Nanobody designs against an excisionase

Target, excisionase from Novosphingobium barchaimii: MPFHRNAHRSNSSMPTPRQNDVGARTISVGLQEAARITGLSRRSLYNCASRGELPLRKVGAKTLVLVDDLHLLITGEAAV

Starting nanobody (both chains numbered sequentially): EVQLVESGGGLVQAGGSLRLSCVASGITIKRAIMAWYRQPPGNERDWVATINPRGTNYADSVKGRFTVSRDNAKNTLYLQMNSLEPEDTATYYCWDFLYNIWGQGTLVTVSS

Modelled complex:
């Protein structure tokens, strides 16, 4: 099974599966992941941003959202 | 230390059901944003379902067949899988969004 061949469509963030993986804390995610996490459409995420409720950052062709900002948006609680 | 431990995988015939468990330690899952992913043999890890305080969200391929839930008393996330198909064969992983922590995975094999 060609394990290490999977997936180069994400950046290098696809971790090698192992028992009890402990990854470095991810700082930001793209909009697809944000939509999966929030259950909101991409349009709804942009609407949140336009109201000042969700900061977005453009890095090249990608639009990113901080993990902490998504957590606050969904849970109402600051991370930590 | 935050840890996630999946269990409940196994061999099942098409049309069957399984319930996977993910026991969390080091975090309280009651209000956490958590997800299930799966990695079919020789393929990339695919998103399956997310649970957060607002509700649940599912990949189109599993809607109506899979249900994610949690038991706060046991600090355990579940994935109920019904009407299983051979295409559901994969290693299933539990994931915590905030800490970006994965479990070791549990293998589900669906035979014809």
């Amino acid at each position: 099974m060609p394990f290490h061949r999977n997936a180069h469509r994400s950046n290098s963030s696809m971790p090698t599966p192992r028992q009890n993986d402990v990854g470095a804390r991810t700082i930001s995610v793209g909009l697809q992941e944000a939509a999966r996490i929030t259950g909101l459409s991409r349009r709804s995420l942009y609407n949140c941003a336009s109201r000042g409720e969700l900061p977005l950052r453009k890095v090249g062709a990608k639009t990113l959202v901080l993990v902490d900002d998504l957590h606050l948006l969904i849970t109402g609680e600051a991370a930590v | 230390e935050v840890q996630l431990v999946e269990s409940g995988g196994g061999l099942v015939q098409a049309g069957g059901s399984l319930r996977l468990s993910c026991v969390a330690s080091g975090i309280t899952i009651k209000r956490a944003i958590m997800a299930w992913y799966r990695q079919p043999p020789g393929n990339e890890r695919d998103w399956v379902a997310t649970i957060n305080p607002r509700g649940t969200n599912y990949a189109d391929s599993v809607k109506g067949r899979f249900t994610v839930s949690r038991d706060n008393a046991k600090n355990t996330l579940y994935l109920q899988m019904n009407s299983l198909e051979p295409e559901d064969t994969a290693t299933y992983y539990c994931w915590d969004f905030l800490y970006n922590i994965w479990g070791q995975g549990t293998l589900v094999t669906v035979s014809s």

All structures and outcomes here are computed from a model, so they are plausible predictions that no measurement has confirmed.

1. T28S+K30S+F97L+N100D scores below the starting nanobody, which remains the working design. The CDR1 positions 28 and 30 make no lasting contact before or after. In CDR3, the smaller L97 keeps target I37 and V67 but exchanges L70 for H71. D100 rests on target I27, giving up the asparagine's hydrogen bonds to target T26 and the A24 backbone. The nanobody shifts and loses other contacts, including the backbone hydrogen bond from its L98 to target R25.

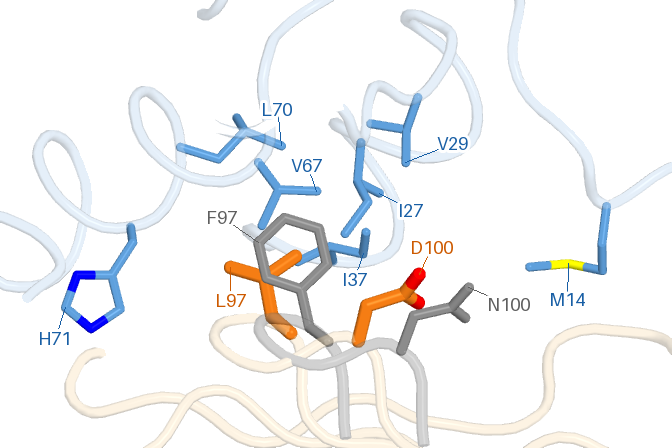
F97L+N100D near target I27, I37, V67 and H71, with old side chains gray, new ones orange and target residues blue. These views use one predicted model apiece and draw its polar contacts as dashes; some don't hold up in repeat predictions, and the text doesn't count them.

2. I33W+T50E+P53T+F97T is computed to be unfavorable. The nanobody sits differently: in CDR1, W33 leaves the target's H71, I74 and T75 to lie against S13 to P15 and I37 to G39. In CDR2, E50 hydrogen-bonds to target S12 and S13 instead of the R36 backbone, and T53 loses target T75. T97 gives up target V67 and L70. Abandoning this largely nonpolar helical surface probably outweighs the new contacts.

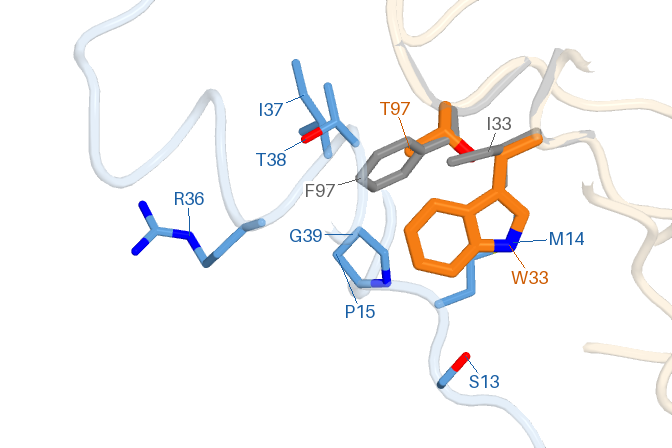
I33W+F97T near target M14, P15 and I37, with the old binder laid onto the new pose.

3. P53Y+N100Y scores far below the working design. Binder P53 had touched target T75, and binder N100 had hydrogen-bonded to target A24 and T26. The model cannot place the variant reliably, so contacts do not show whether one tyrosine or both are responsible.

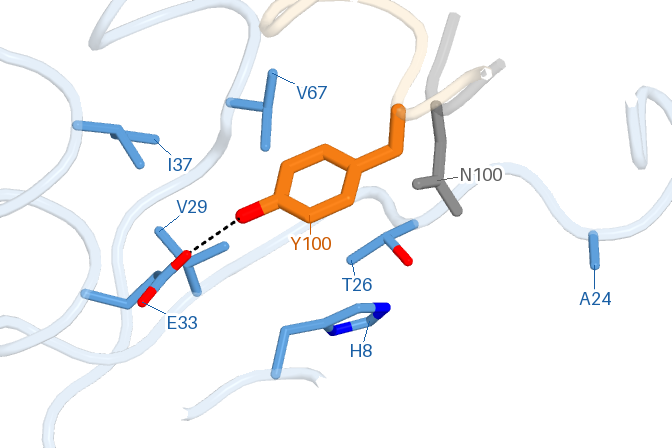
N100Y with target A24, T26, V29 and V67.

4. F97L+N100D also scores below the working design, so the loss in design 1 does not require its serines. L97 again trades target L70 for H71. D100 touches target I27 and forms a salt bridge with target R5, apparently too little to offset the lost hydrogen bonds and a shift that separates binder I33 from target I37.

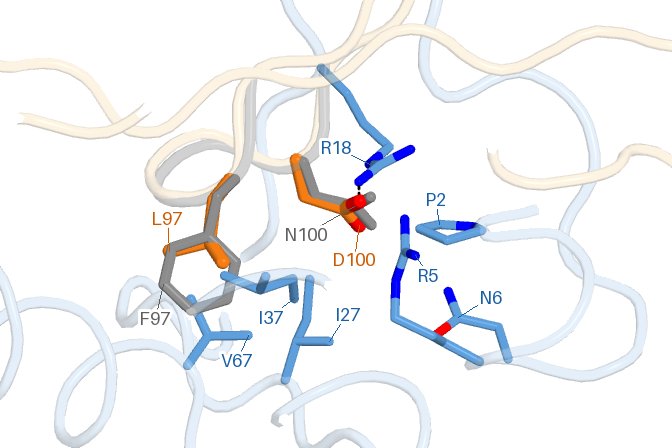
F97L+N100D near target R5, I27, I37 and V67, with the old binder laid onto the new pose.

5. R54W+N57F+F97L+N100Y is computed to be favorable and becomes the working design. In CDR2, where R54 met only target I74, W54 spreads across target T38, L40, L73 and I74 and hydrogen-bonds to the I74 backbone. F57 loses a hydrogen bond to the target's R36 backbone but covers T38 and G39. In CDR3, L97 keeps target I37 and V67, while Y100 replaces polar contacts with packing against target I27 and V67. Burying nonpolar surface under aromatic rings plausibly explains the gain, though no single mutation can take the credit.

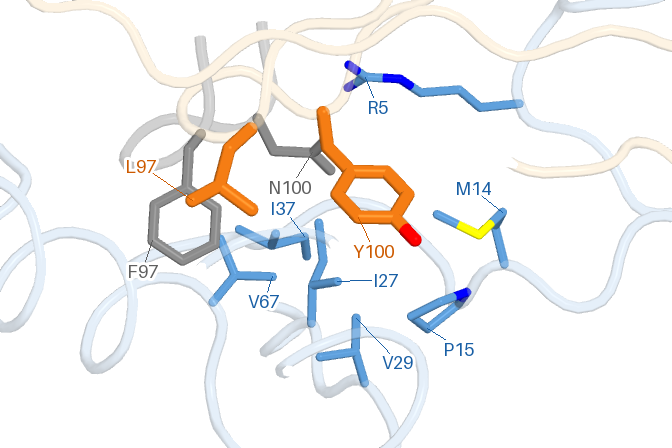
F97L+N100Y with target I27, V29, I37 and V67.

6. L98H+Y100W scores about level with the working design and is not kept. In CDR3, H98 meets target H71 and A79 as leucine did. W100 reaches beyond target I27 and V67 to M14, P15 and V29, but the nanobody shifts and its R31 loses a hydrogen bond to the target's T75 backbone. These changes may cancel.

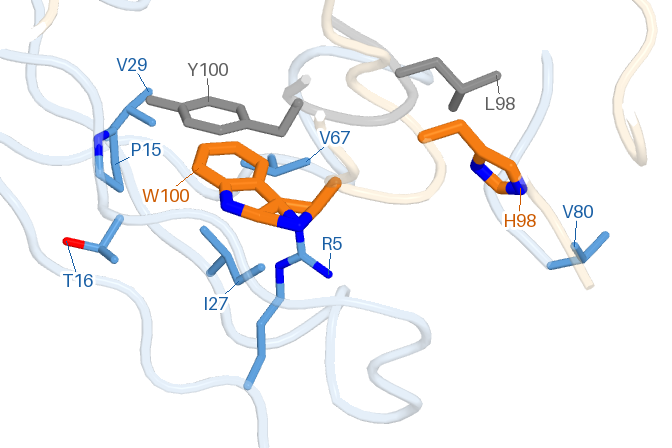
L98H+Y100W with target P15, I27, V29 and V67.

7. F57H+L98S is computed to be strongly unfavorable, and no dependable arrangement emerges. Binder F57 had covered target T38 and G39, and binder L98 had lain against target H71 and A79. Both replacements are smaller and more polar, which probably suits those packing sites poorly.

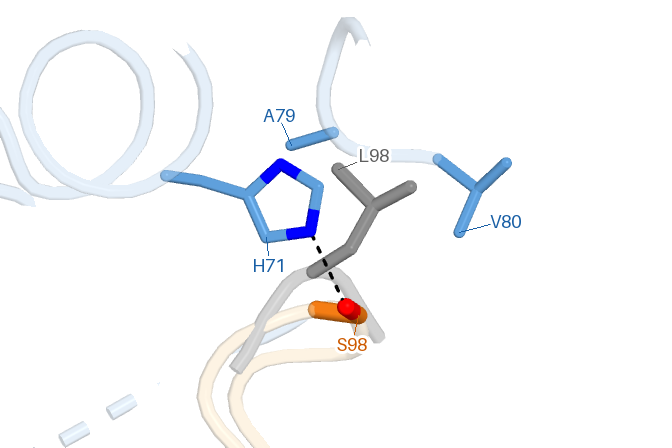
L98S with target H71, A79 and V80.

8. W54N+F57S+L97V+Y100F scores far below the working design, with its placement unresolved. Small polar residues replace the CDR2 rings that covered target T38 to L40, L73 and I74. That is a likely cost, but it cannot be separated from shortening binder L97 or removing the hydroxyl of binder Y100.

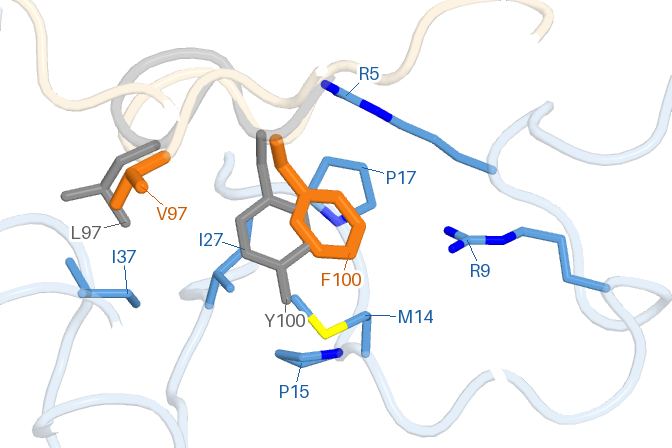
L97V+Y100F near target M14, I27 and I37, with the variant laid onto the earlier design's pose.

9. W54R+Y100D is computed to be unfavorable. R54 still touches target L40 and I74 and hydrogen-bonds to the T38 backbone, but loses target L73 and the bond to I74. D100 keeps target I27 and loses V67. Charged groups seem less suited than aromatic rings to these nonpolar patches, in keeping with the earlier D100 designs.

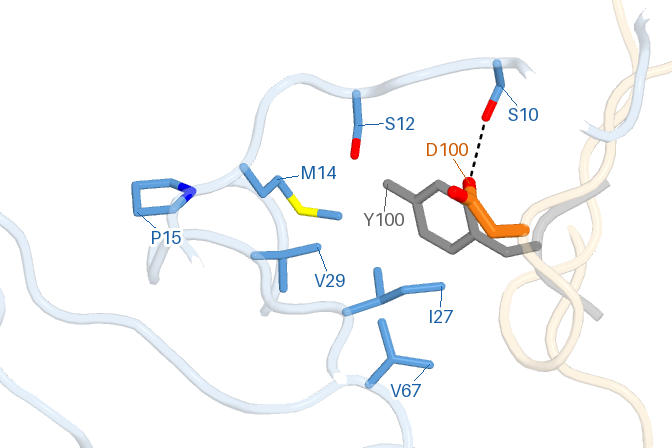
Y100D with target I27, V29 and V67.

10. With W95V+L97V, the design scores far below the working one. Both CDR3 residues had pressed against target I37, with L97 also reaching target V67. The variant has no trustworthy pose, but valine may be too short at one or both positions, despite being hydrophobic.

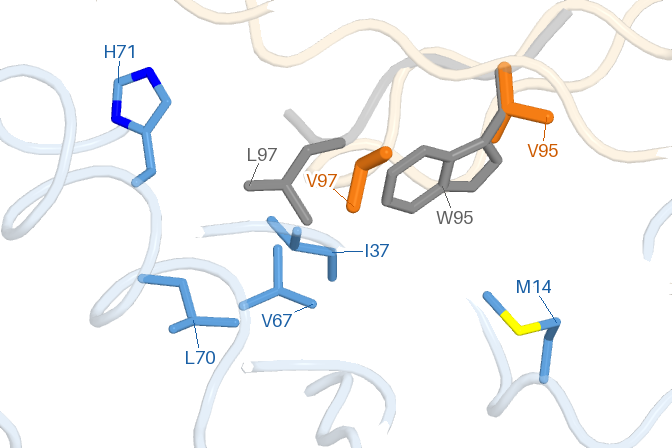
W95V+L97V near target I37, V67 and L70, with the variant laid onto the earlier design's pose.

11. Y99F+I101T scores above the working design and replaces it. The old CDR3 residues only grazed target R5, and neither new one holds a consistent contact. The nanobody shifts, but the contacts do not explain the gain.

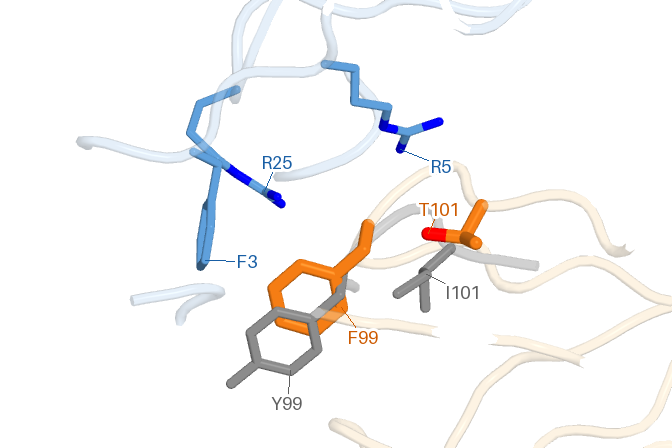
Y99F+I101T with target F3, R5 and R25.

12. I33V+L98M is computed to be roughly neutral and is not carried forward. The shorter V33 keeps target I74 but loses H71 and T75, while M98 keeps target H71 but loses A79 and the backbone hydrogen bond to R25. Binder W54 also loses its hydrogen bond to target I74. These conservative, nonpolar replacements seem tolerated despite the thinner contacts.

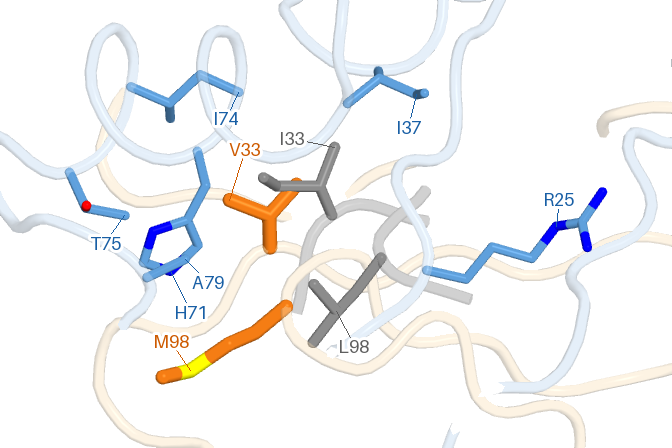
I33V+L98M with target R25, H71, I74, T75 and A79.

13. N52S+L97M+L98A+F99W scores far below the working design and cannot be positioned with confidence. In CDR2, N52 had hydrogen-bonded to the target backbone at I37 and T38, which serine may be too short to reach. A98 also lacks most of the side chain that met target H71 and A79. Either could matter, as could the other mutations.

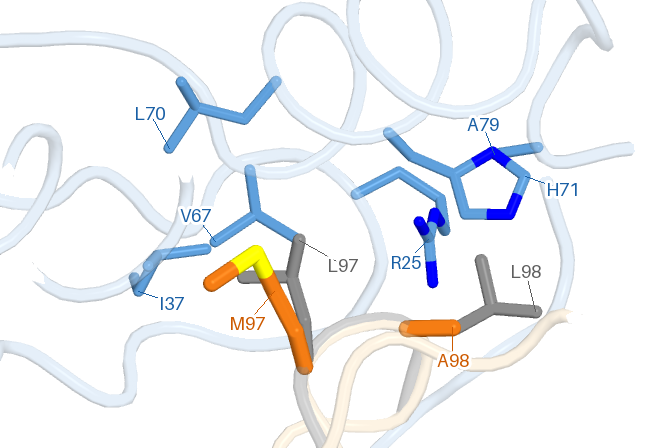
L97M+L98A near target I37, V67, H71 and A79, with the variant laid onto the earlier design's pose.

14. T50P+N52D is computed to be very unfavorable, leaving the complex ill-defined. These CDR2 positions had hydrogen-bonded to the target backbone from R36 to T38. Neither new side chain normally donates a hydrogen bond, so those links probably fail, and proline may also distort the nanobody's backbone.

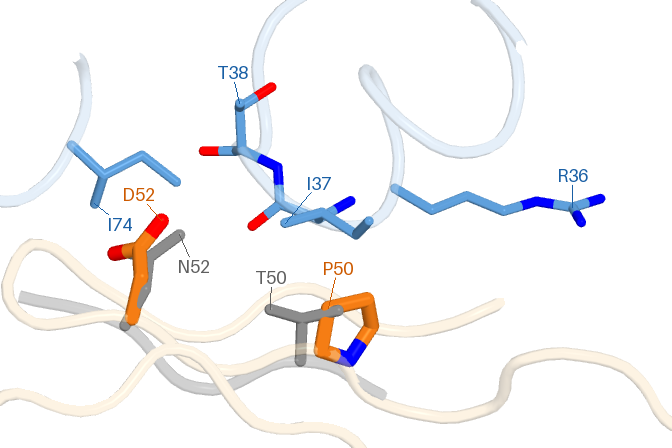
T50P+N52D near target R36, I37, T38 and I74, with the variant laid onto the earlier design's pose.

15. P53R+F57E+L97H+L98G scores far below the working design. Charged or polar groups replace residues that lay against target I74, T38, I37 and V67, and glycine removes the side chain facing target H71. No reliable pose results, but a broad loss of nonpolar packing is a reasonable inference.

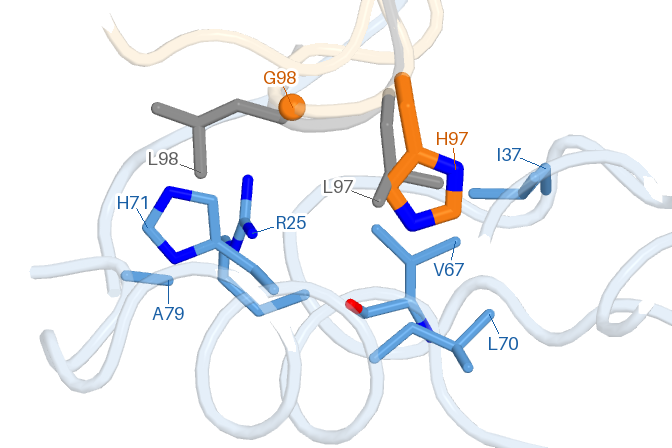
L97H+L98G near target I37, V67, H71 and A79, with the variant laid onto the earlier design's pose.

16. R31Y+N52I+F57W+L98W is computed to be highly unfavorable, with no clear placement. Binder R31 had hydrogen-bonded to the target's T75 backbone, and binder N52 to the backbone at I37 and T38. Isoleucine lacks the asparagine's amide, and the tryptophans may crowd target G39 and H71, though these effects cannot be told apart.

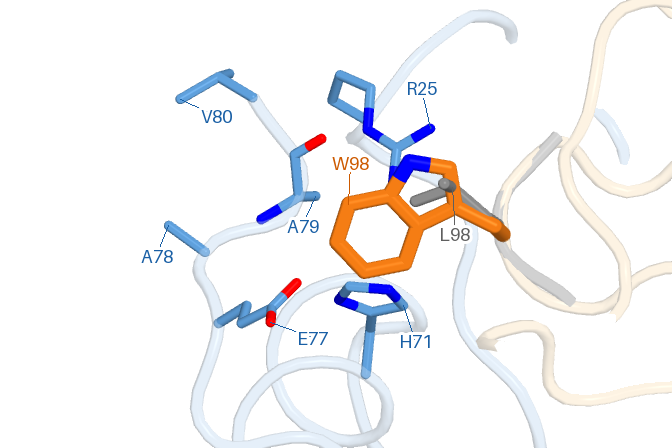
L98W near target R25, H71 and A79, with the variant laid onto the earlier design's pose.

17. T50K+L98R+F99W+Y100S scores far below the working design, and its position on the target is uncertain. Long cationic side chains replace residues that sat beside target R36 and R25, possibly causing repulsion. S100 also drops the ring that covered target I27 and V67.

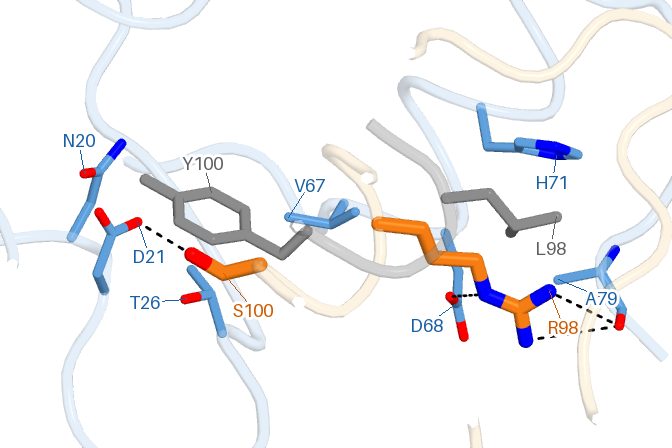
L98R+Y100S with target T26, V67, H71 and A79.

The best overall is design 11, which carries R54W+N57F+F97L+Y99F+N100Y+I101T. It scores far above the starting nanobody, and its interface is predicted with moderate confidence.

Final sequence: EVQLVESGGGLVQAGGSLRLSCVASGITIKRAIMAWYRQPPGNERDWVATINPWGTFYADSVKGRFTVSRDNAKNTLYLQMNSLEPEDTATYYCWDLLFYTWGQGTLVTVSS

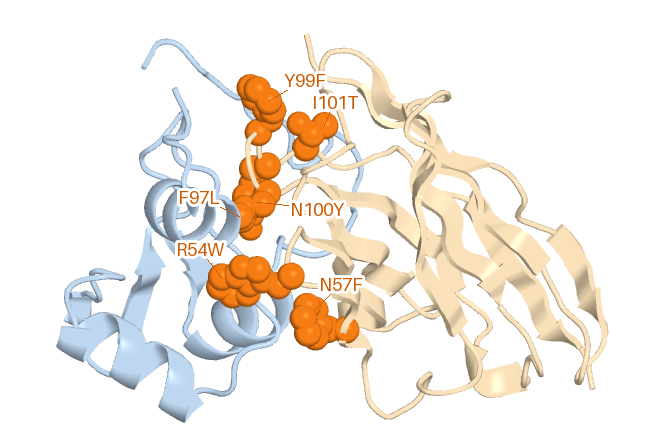
The whole final complex, with the target pale blue, the binder pale orange and side chains that differ from the start as orange spheres.

Against this target, the predictions favor nonpolar coverage of its helical surface around I37, V67, H71 and I74, supported by hydrogen bonds to its backbone. On the binder, that means aromatic rings at 54, 57 and 100, facing target L40 and I74, T38 and G39, and I27 and V67, respectively. It also means substantial hydrophobic side chains at 95 and 97 over target I37, an aliphatic residue at 33, and compact hydrogen-bond donors such as T50 and N52 beside target R36 to T38. Binder position 98 appears to accept medium-sized leucine, methionine or histidine, while F99 and T101 are favored together for no evident contact reason.

The predictions argue against putting charges or much smaller side chains at the packing positions, removing the CDR2 donors, or adding bulk indiscriminately. Because every design changes several residues, these preferences are inferred from combinations.